Target: Rho-binding antiterminator from Marinobacter

Target sequence: MNCDQHDYIEIACTFGLRVRLLLPSGEWTEGVALDTRYNQLRQHCLYLQTHVGEREIALESMVRMTAVTDNRYFSDVFFS

Starting minibinder: DEELRELIEEYLEILRRAMRSGDARAFEELFLEIRERLKQRRRQSGSPEFYRRRREFFREARRIFKELLERERAQ

Predicted starting complex, target first:
């Protein structure tokens, strides 16, 4: 993940944007971006408020992020 | 090092001024400008200290923006 890609994740958290994330399994997960922080395994993670609760997603595992909330920063970001 | 800390504090004060005025659009425009300036500075000196302070900036900016939205609702 390069610095520009990381910035979009930080922007999503800053403005509380709702996003959809594509994971390596082919799964999509959707929620409001809450924060980024390191977990107990020293992995940098995005925390997403989903309809069933908070979900921890490692930044390095993210394949694609799309903006559900219309915004002036991005609509679609590819990580790999 | 001290220069970067002072710069980040100045950027955050600019955002706080927009928050105190209740001007969400001004906040967003200033945030975009600050983000571009931080990108330029990253290219000049992308140190561990820089990345730590950049993360602190984003966290505090989020707090300020949430406060702005709360103030707008109170009106």
């Amino acid at each position: 993940m390069n610095c520009d890609q990381h910035d979009y994740i930080e922007i999503a958290c800053t403005f509380g944007l709702r996003v959809r994330l594509l994971l390596p399994s082919g799964e999509w997960t959707e929620g409001v971006a809450l924060d980024t922080r390191y977990n107990q395994l020293r992995q940098h993670c995005l925390y997403l408020q989903t309809h069933v609760g908070e979900r921890e997603i490692a930044l390095e595992s993210m394949v694609r992020m799309t903006a559900v909330t219309d915004n002036r920063y991005f609509s679609d970001v590819f990580f790999s | 090092d001290e220069e970067l800390r002072e710069l980040i504090e100045e950027y955050l004060e600019i955002l706080r001024r927009a928050m105190r005025s209740g001007d969400a659009r001004a906040f967003e425009e200033l945030f975009l400008e600050i983000r571009e300036r931080l990108k330029q500075r990253r290219r000049q000196s992308g140190s561990p200290e820089f990345y730590r302070r950049r993360r602190e900036f984003f966290r505090e900016a989020r707090r300020i923006f949430k406060e702005l939205l709360e103030r707008e609702r109170a009106q």

All structures and binding effects described here are computed predictions, and only experiments could confirm them.

## Variant 1: E29H, F31Q, R55N, F58L

In the starting binder, E29 forms a salt bridge with target R72, and F31 rests against target I11, T14, F15 and Y73. Binder R55 hydrogen-bonds to target H44, and F58 lies against target E10.

The variant underperforms badly in silico, so the starting design remains the parent. No reliable bound arrangement emerges. Placing polar glutamine on a largely hydrophobic patch is a plausible cause, but any of the four mutations could contribute.

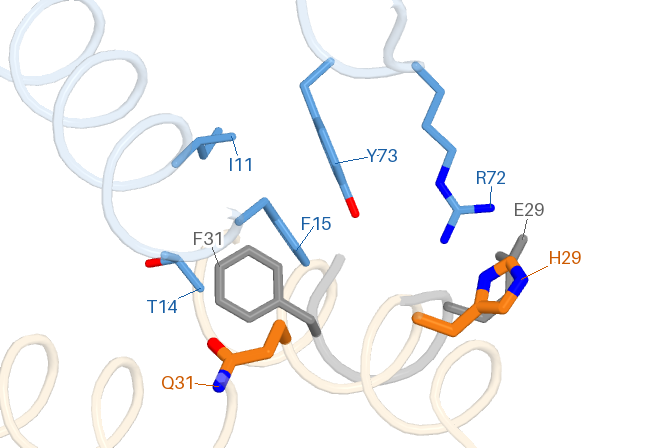
F31Q and E29H, with old side chains in gray, new ones in orange, and target I11, T14, F15, R72 and Y73 in blue. In every panel, a dashed line is a polar contact in that particular model; some don't hold up in repeat predictions, and the text doesn't count them.

## Variant 2: L38I

L38, in the binder's helix 2, makes no lasting contact with the target. Swapping it for isoleucine is predicted to be helpful, and this variant becomes the parent.

I38 also stays out of contact, while binder E28 gains a backbone hydrogen bond to target Y73. The altered branching may adjust how the helix sits, an indirect effect at most.

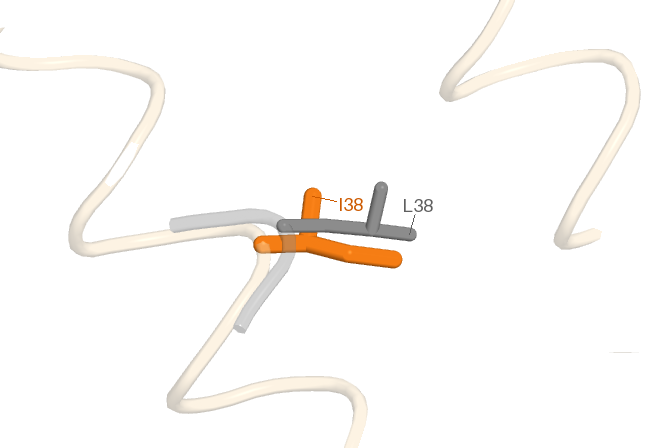
L38I, with no target residue near enough to draw.

## Variant 3: R35L, Y51P, R54V

Binder R35, in helix 2, lies across target D7, Y8 and I11 and pairs with the charge of D7. In helix 3, Y51 touches target C3, while R54 hydrogen-bonds to target H6 and forms a salt bridge with D7.

This combination outperforms the parent in silico and is carried forward. L35 keeps the I11 contact, whereas P51 and V54 have no stable partners. Binder R42 picks up a salt bridge to D7, and K39 loses its bridge to target D4. Leucine may suit hydrophobic I11 while R42 compensates for the missing arginines, though no mutation is isolated.

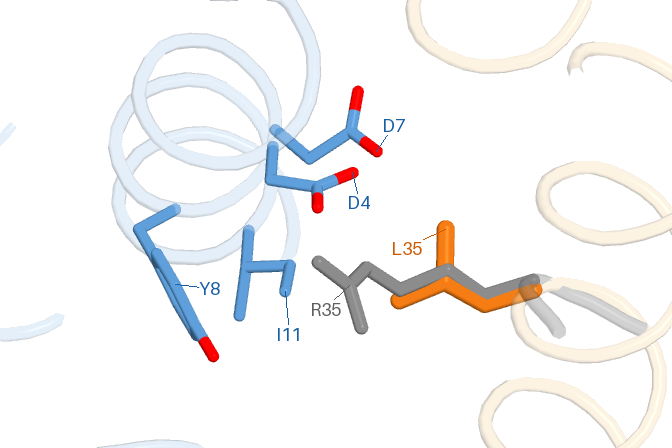
R35L beside target D4, D7, Y8 and I11.

## Variant 4: F31M, R62Q, I64L, K66R

Binder F31 covers target I11, T14, F15 and Y73. In helix 3, R62 runs along target C13, T14 and D35, forming a salt bridge with the last; I64 and K66 have no persistent target contacts.

The set is predicted to be very harmful and is dropped. The binder docks differently, with M31 only grazing Y73 and Q62 lying on target F15. Altering contact residues on both helices at once may unsettle the original arrangement.

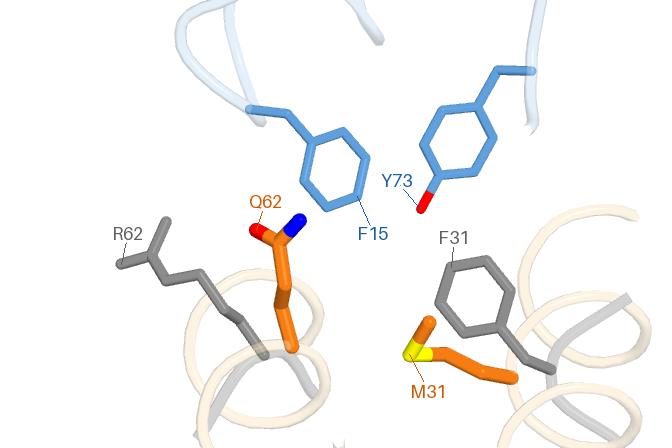
R62Q and F31M near target F15 and Y73, with the old binder overlaid on the new pose.

## Variant 5: F27Y, F31A, L32F, R59K

On the binder's helix 2, F27 touches target F15, F31 spans the patch around target I11 and F15, and L32 meets target R72 and Y73. Binder R59 engages the charge of target D35 and the backbone of T36.

In silico, the variant underperforms by a wide margin, leaving the parent unchanged. It cannot be placed on the target with confidence. Alanine probably leaves a hydrophobic gap at position 31, although the other mutations cannot be cleared.

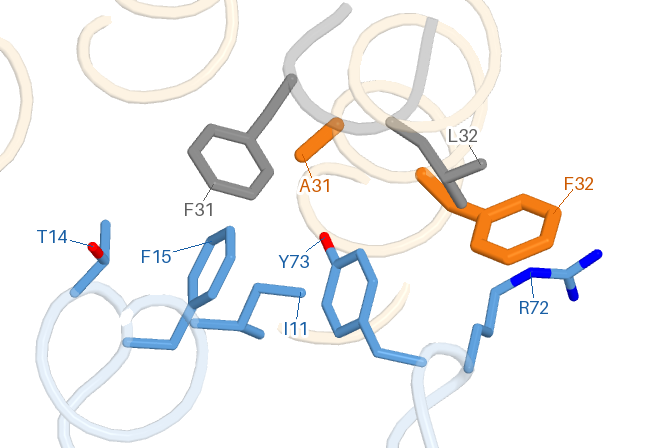
F31A and L32F with target I11, T14, F15, R72 and Y73.

## Variant 6: F31M

Here the only change is to binder F31, whose ring contacts target I11, T14, F15 and Y73. Methionine outperforms it in silico and joins the parent.

M31 retains I11, F15 and Y73. Binder F58 now reaches I11 too, and K39 hydrogen-bonds to target Y8. A flexible hydrophobic chain may let the helices settle more closely. The setback in variant 4 therefore seems to involve the accompanying mutations, alone or combined with this one.

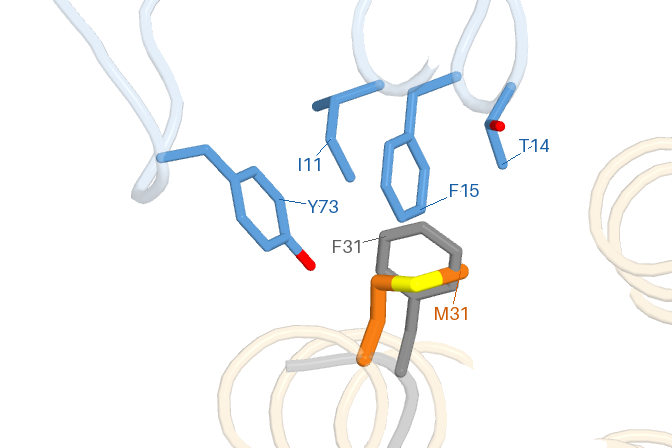
F31M among target I11, T14, F15 and Y73.

## Variant 7: F58M

The same substitution now falls on binder F58, which lies against D7, E10 and I11 on a target helix. It is predicted to be severely harmful, and F58 stays.

The prediction yields no trustworthy complex to inspect. This site may need a broad, rigid ring, showing that a substitution need not transfer between positions.

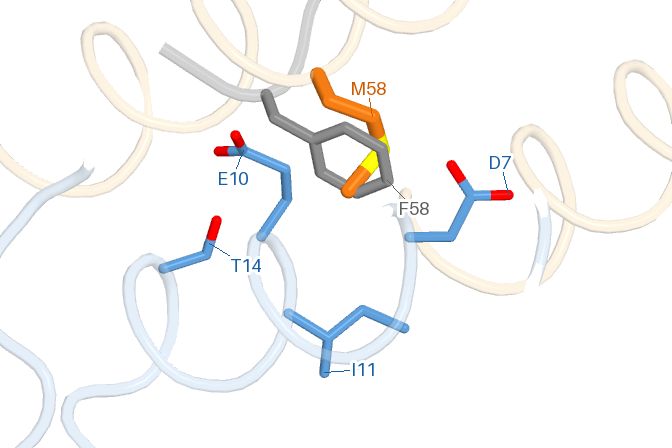
F58M with target D7, E10, I11 and T14.

## Variant 8: E29D, K39Q, R53L

Binder E29 pairs with target R72, while K39 touches target D4 and hydrogen-bonds to Y8. Binder R53 has no regular target partner.

Together the mutations are predicted to be helpful, and all are kept. The shorter D29 preserves the salt bridge, Q39 stays against D4 and hydrogen-bonds to target D7, and L53 remains off the interface. Neutral glutamine may fit this acidic region well, but the gain cannot be assigned to one change.

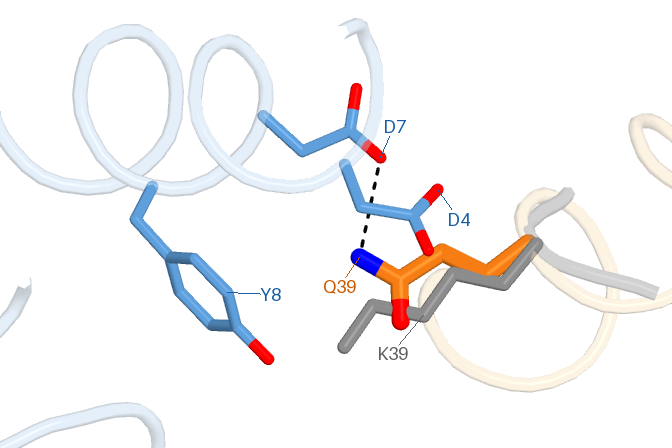
K39Q near target D4, D7 and Y8.

## Variant 9: K66R

K66, in the binder's helix 3, does not consistently reach the target. Arginine is predicted to be harmless but brings no clear gain, so lysine stays. R66 merely brushes target C13 and L34; keeping the same charge at the interface's edge probably changes little.

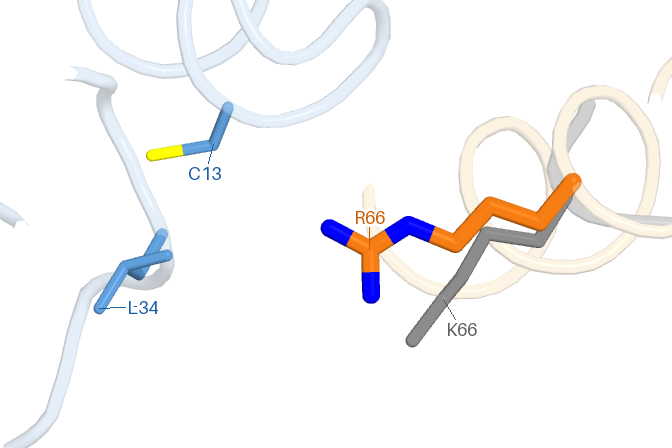
K66R with target C13 and L34.

## Variant 10: F58L

Leucine replaces the binder ring that rests on target D7, E10 and I11. The variant underperforms sharply in silico and is discarded.

L58 touches the same residues, but contacts elsewhere rearrange. Binder M31 loses I11, L35 trades D7 for target M1 and Y73, and R62 gains a salt bridge to E10. Taken with F58M, this suggests that hydrophobicity alone is insufficient here and that phenylalanine's shape helps position the interface.

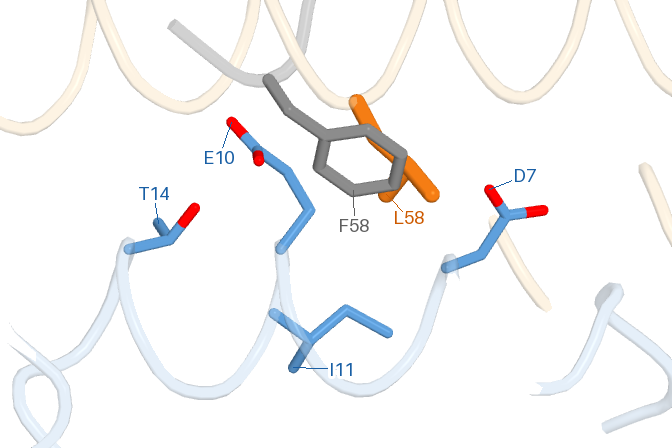
F58L beside target D7, E10, I11 and T14.

## Variant 11: M31I, R62E, F65L

Binder M31 contacts target I11, F15 and Y73, and F65 also meets F15. Binder R62 lies along target C13 and T14, bonding to the L34 backbone and pairing with D35.

These mutations are predicted to be strongly harmful, and none is retained. I31 keeps only Y73, L65 scarcely reaches F15, and E62 sits on T14 and F15. Binder F27 also loses F15. Thinner hydrophobic coverage and repulsion between E62 and target D35 are both plausible causes.

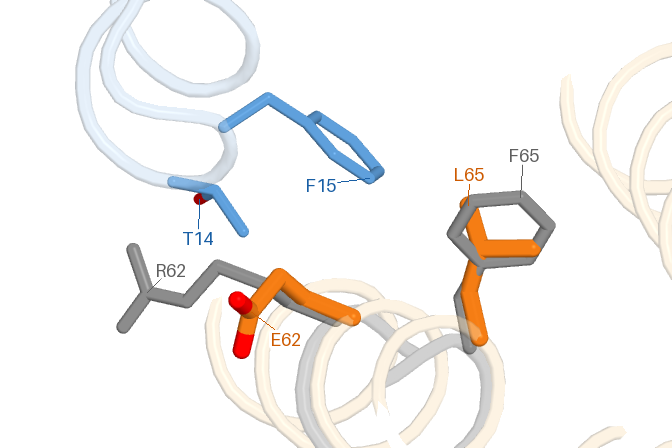
R62E and F65L near target T14 and F15, with the old binder overlaid on the new pose.

## Variant 12: E28R

Binder E28 leans on target F15 and makes a backbone hydrogen bond to Y73. Reversing its charge leaves the variant about level with the parent in silico, and E28 stays.

R28 preserves both interactions, which probably depend on the backbone and the side chain's hydrocarbon stem more than on its charged tip.

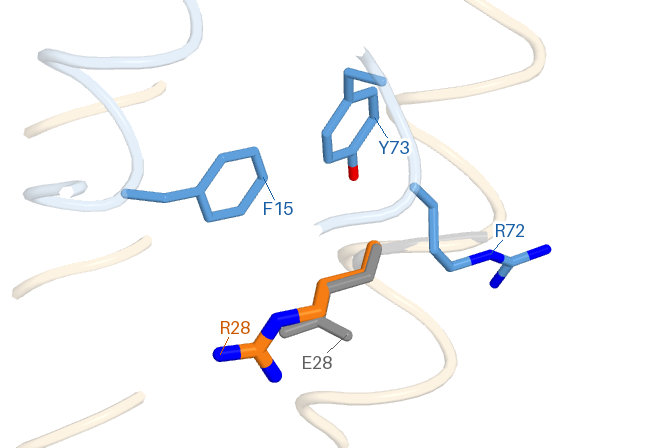
E28R with target F15, R72 and Y73.

## Variant 13: R25N, F27D, F65Y

Binder R25 sits close to the like charge of target R72, while F27 and F65 both contact target F15. The variant underperforms heavily in silico and is set aside.

N25 no longer engages the target, D27 only skims target Y73, and Y65 still meets F15. Binder E28 loses F15, and L35 loses target I11. Replacing a ring with a charge beside F15 likely outweighs any relief of repulsion, though the other mutations may contribute.

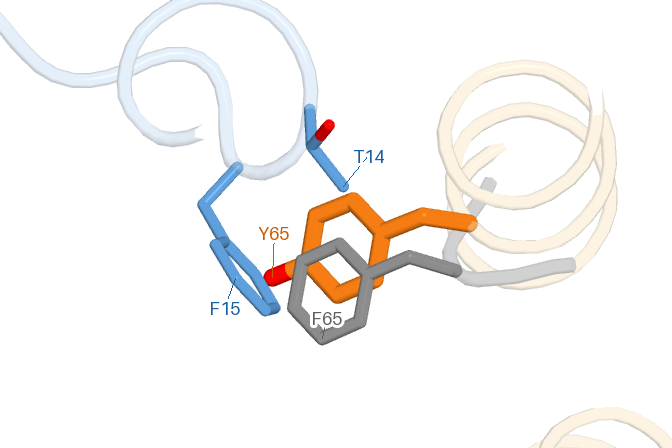
F65Y next to target T14 and F15.

## Variant 14: L30A, R59K, R62A, E70A

Binder R59 and R62 both form salt bridges with target D35. R59 also bonds to the target's T36 backbone, and R62 contacts target C13, T14 and L34. Binder L30 and E70 lack stable target contacts.

The variant outperforms the parent in silico and replaces it. K59 keeps its predecessor's interactions and adds a hydrogen bond to T36. A62 touches only T14, and A30 and A70 remain uninvolved. Binder R55 now engages target T36, Y38 and H44. A smaller residue at 62 may let helix 3 approach these strand residues, but the four effects are not separated.

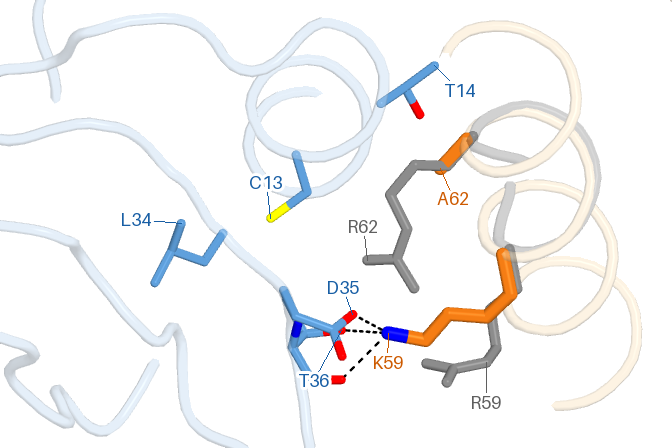
R62A and R59K with target C13, T14, L34, D35 and T36.

## Variant 15: P51V

Binder P51 makes only glancing contact with target N2. Valine is predicted to be harmless, with no real advantage, and is not adopted.

V51 rests against N2, and binder G46 adds a backbone hydrogen bond to it. Contacts with this terminal loop may be worth little, since chain ends are often mobile.

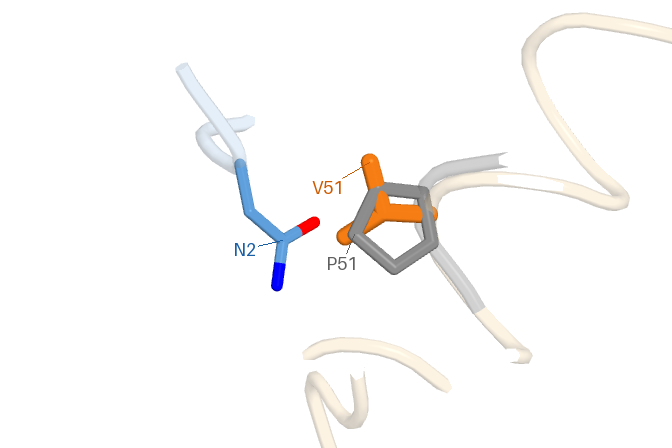
P51V beside target N2.

## Variant 16: E28W, P51Y, F58Y

In the parent, E28 contacts target F15 and Y73 and forms a salt bridge with R72. Binder P51 grazes target N2, and F58 sits on target D7, E10 and I11.

The trio is predicted to be highly harmful, so the parent stands. The binder shifts: Y58 hydrogen-bonds to D7 while keeping E10 and I11, W28 lies on F15 and Y73, and Y51 brushes target C3. Binder D29 loses R72, and M31 loses Y73. The added hydroxyl at 58 or the bulky tryptophan could be displacing the helices.

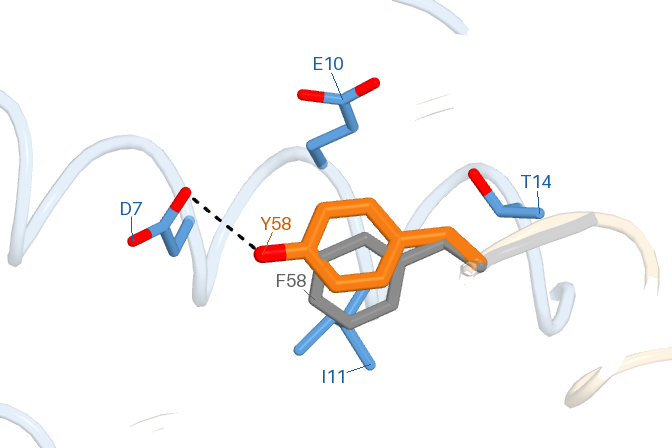
F58Y near target D7, E10, I11 and T14, with the old binder overlaid on the new pose.

## Variant 17: R43K

R43, in the binder's helix 2, forms a salt bridge with target D4. Lysine performs about equally in silico, so arginine remains. K43 makes no lasting target contact, suggesting that this bridge is dispensable.

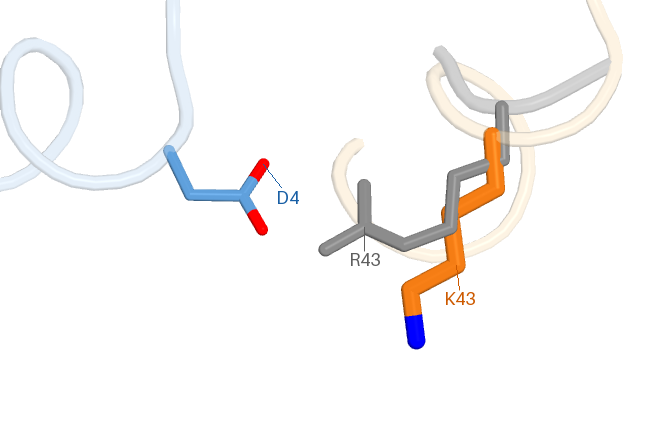
R43K with target D4.

## Variant 18: R43E

This mutation reverses the charge of binder R43, the partner of target D4. It is predicted to be harmless, though no improvement, and the parent is kept.

E43 sits near the like charge of D4. The contacts do not explain this tolerance; exposure to water may soften the repulsion.

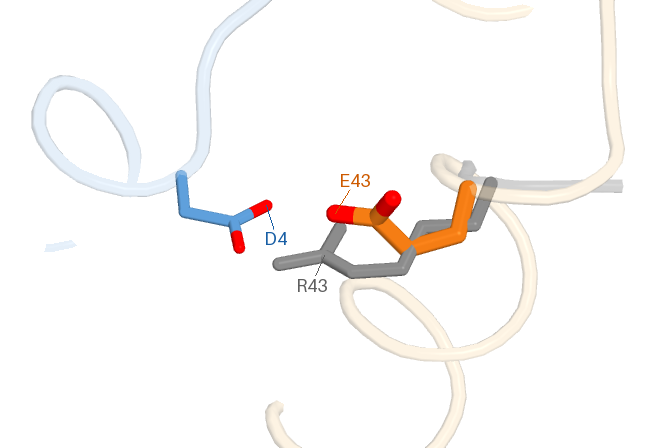
R43E with target D4.

## The resulting design

Variant 14 is the best overall and far outperforms the starting design in silico, with a confidently predicted interface. It carries E29D, L30A, F31M, R35L, L38I, K39Q, Y51P, R53L, R54V, R59K, R62A and E70A.

Final sequence: DEELRELIEEYLEILRRAMRSGDARAFEDAMLEILERIQQRRRQSGSPEFPRLVREFFKEAARIFKELLARERAQ

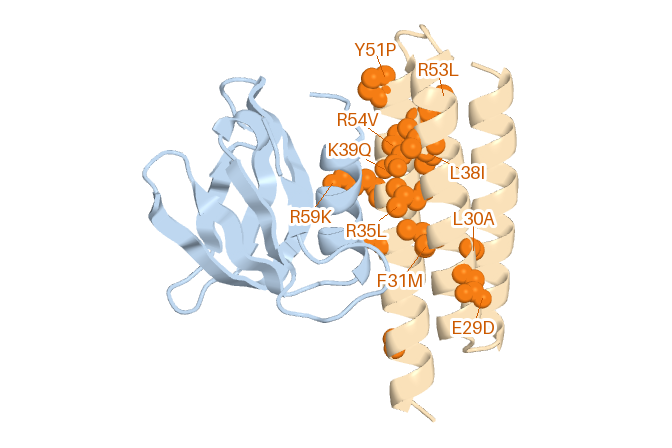
The final complex, with the target in pale blue, the binder in pale orange, and side chains that differ from the start as orange spheres.

## What this target wants

The predictions favor hydrophobic coverage of target I11, T14, F15 and Y73. The clearest preference is phenylalanine at binder position 58, where methionine and leucine are each very harmful in silico. At 31, flexible methionine is favored over phenylalanine. Binder F27, L32, L35 and F65 complete this surface. Small, polar or beta-branched residues at 31, an acid at 27 and tyrosine at 58 look risky, although each appears only alongside other mutations.

Around this core, the predictions favor polar partners for the target's charged groups: binder Q39 and R42 facing target D4 and D7, an acid at 29 facing target R72, and binder R55 and K59 along target D35, T36 and H44. Position 62 accommodates alanine, while glutamine and glutamate occur there only in much poorer combinations.

Binder positions 28, 43, 51 and 66 tolerate the single substitutions tried. Gaining or losing a contact there does little to predicted binding, so the predictions favor protecting the fit around binder F58 and M31 over adding contacts at the edge.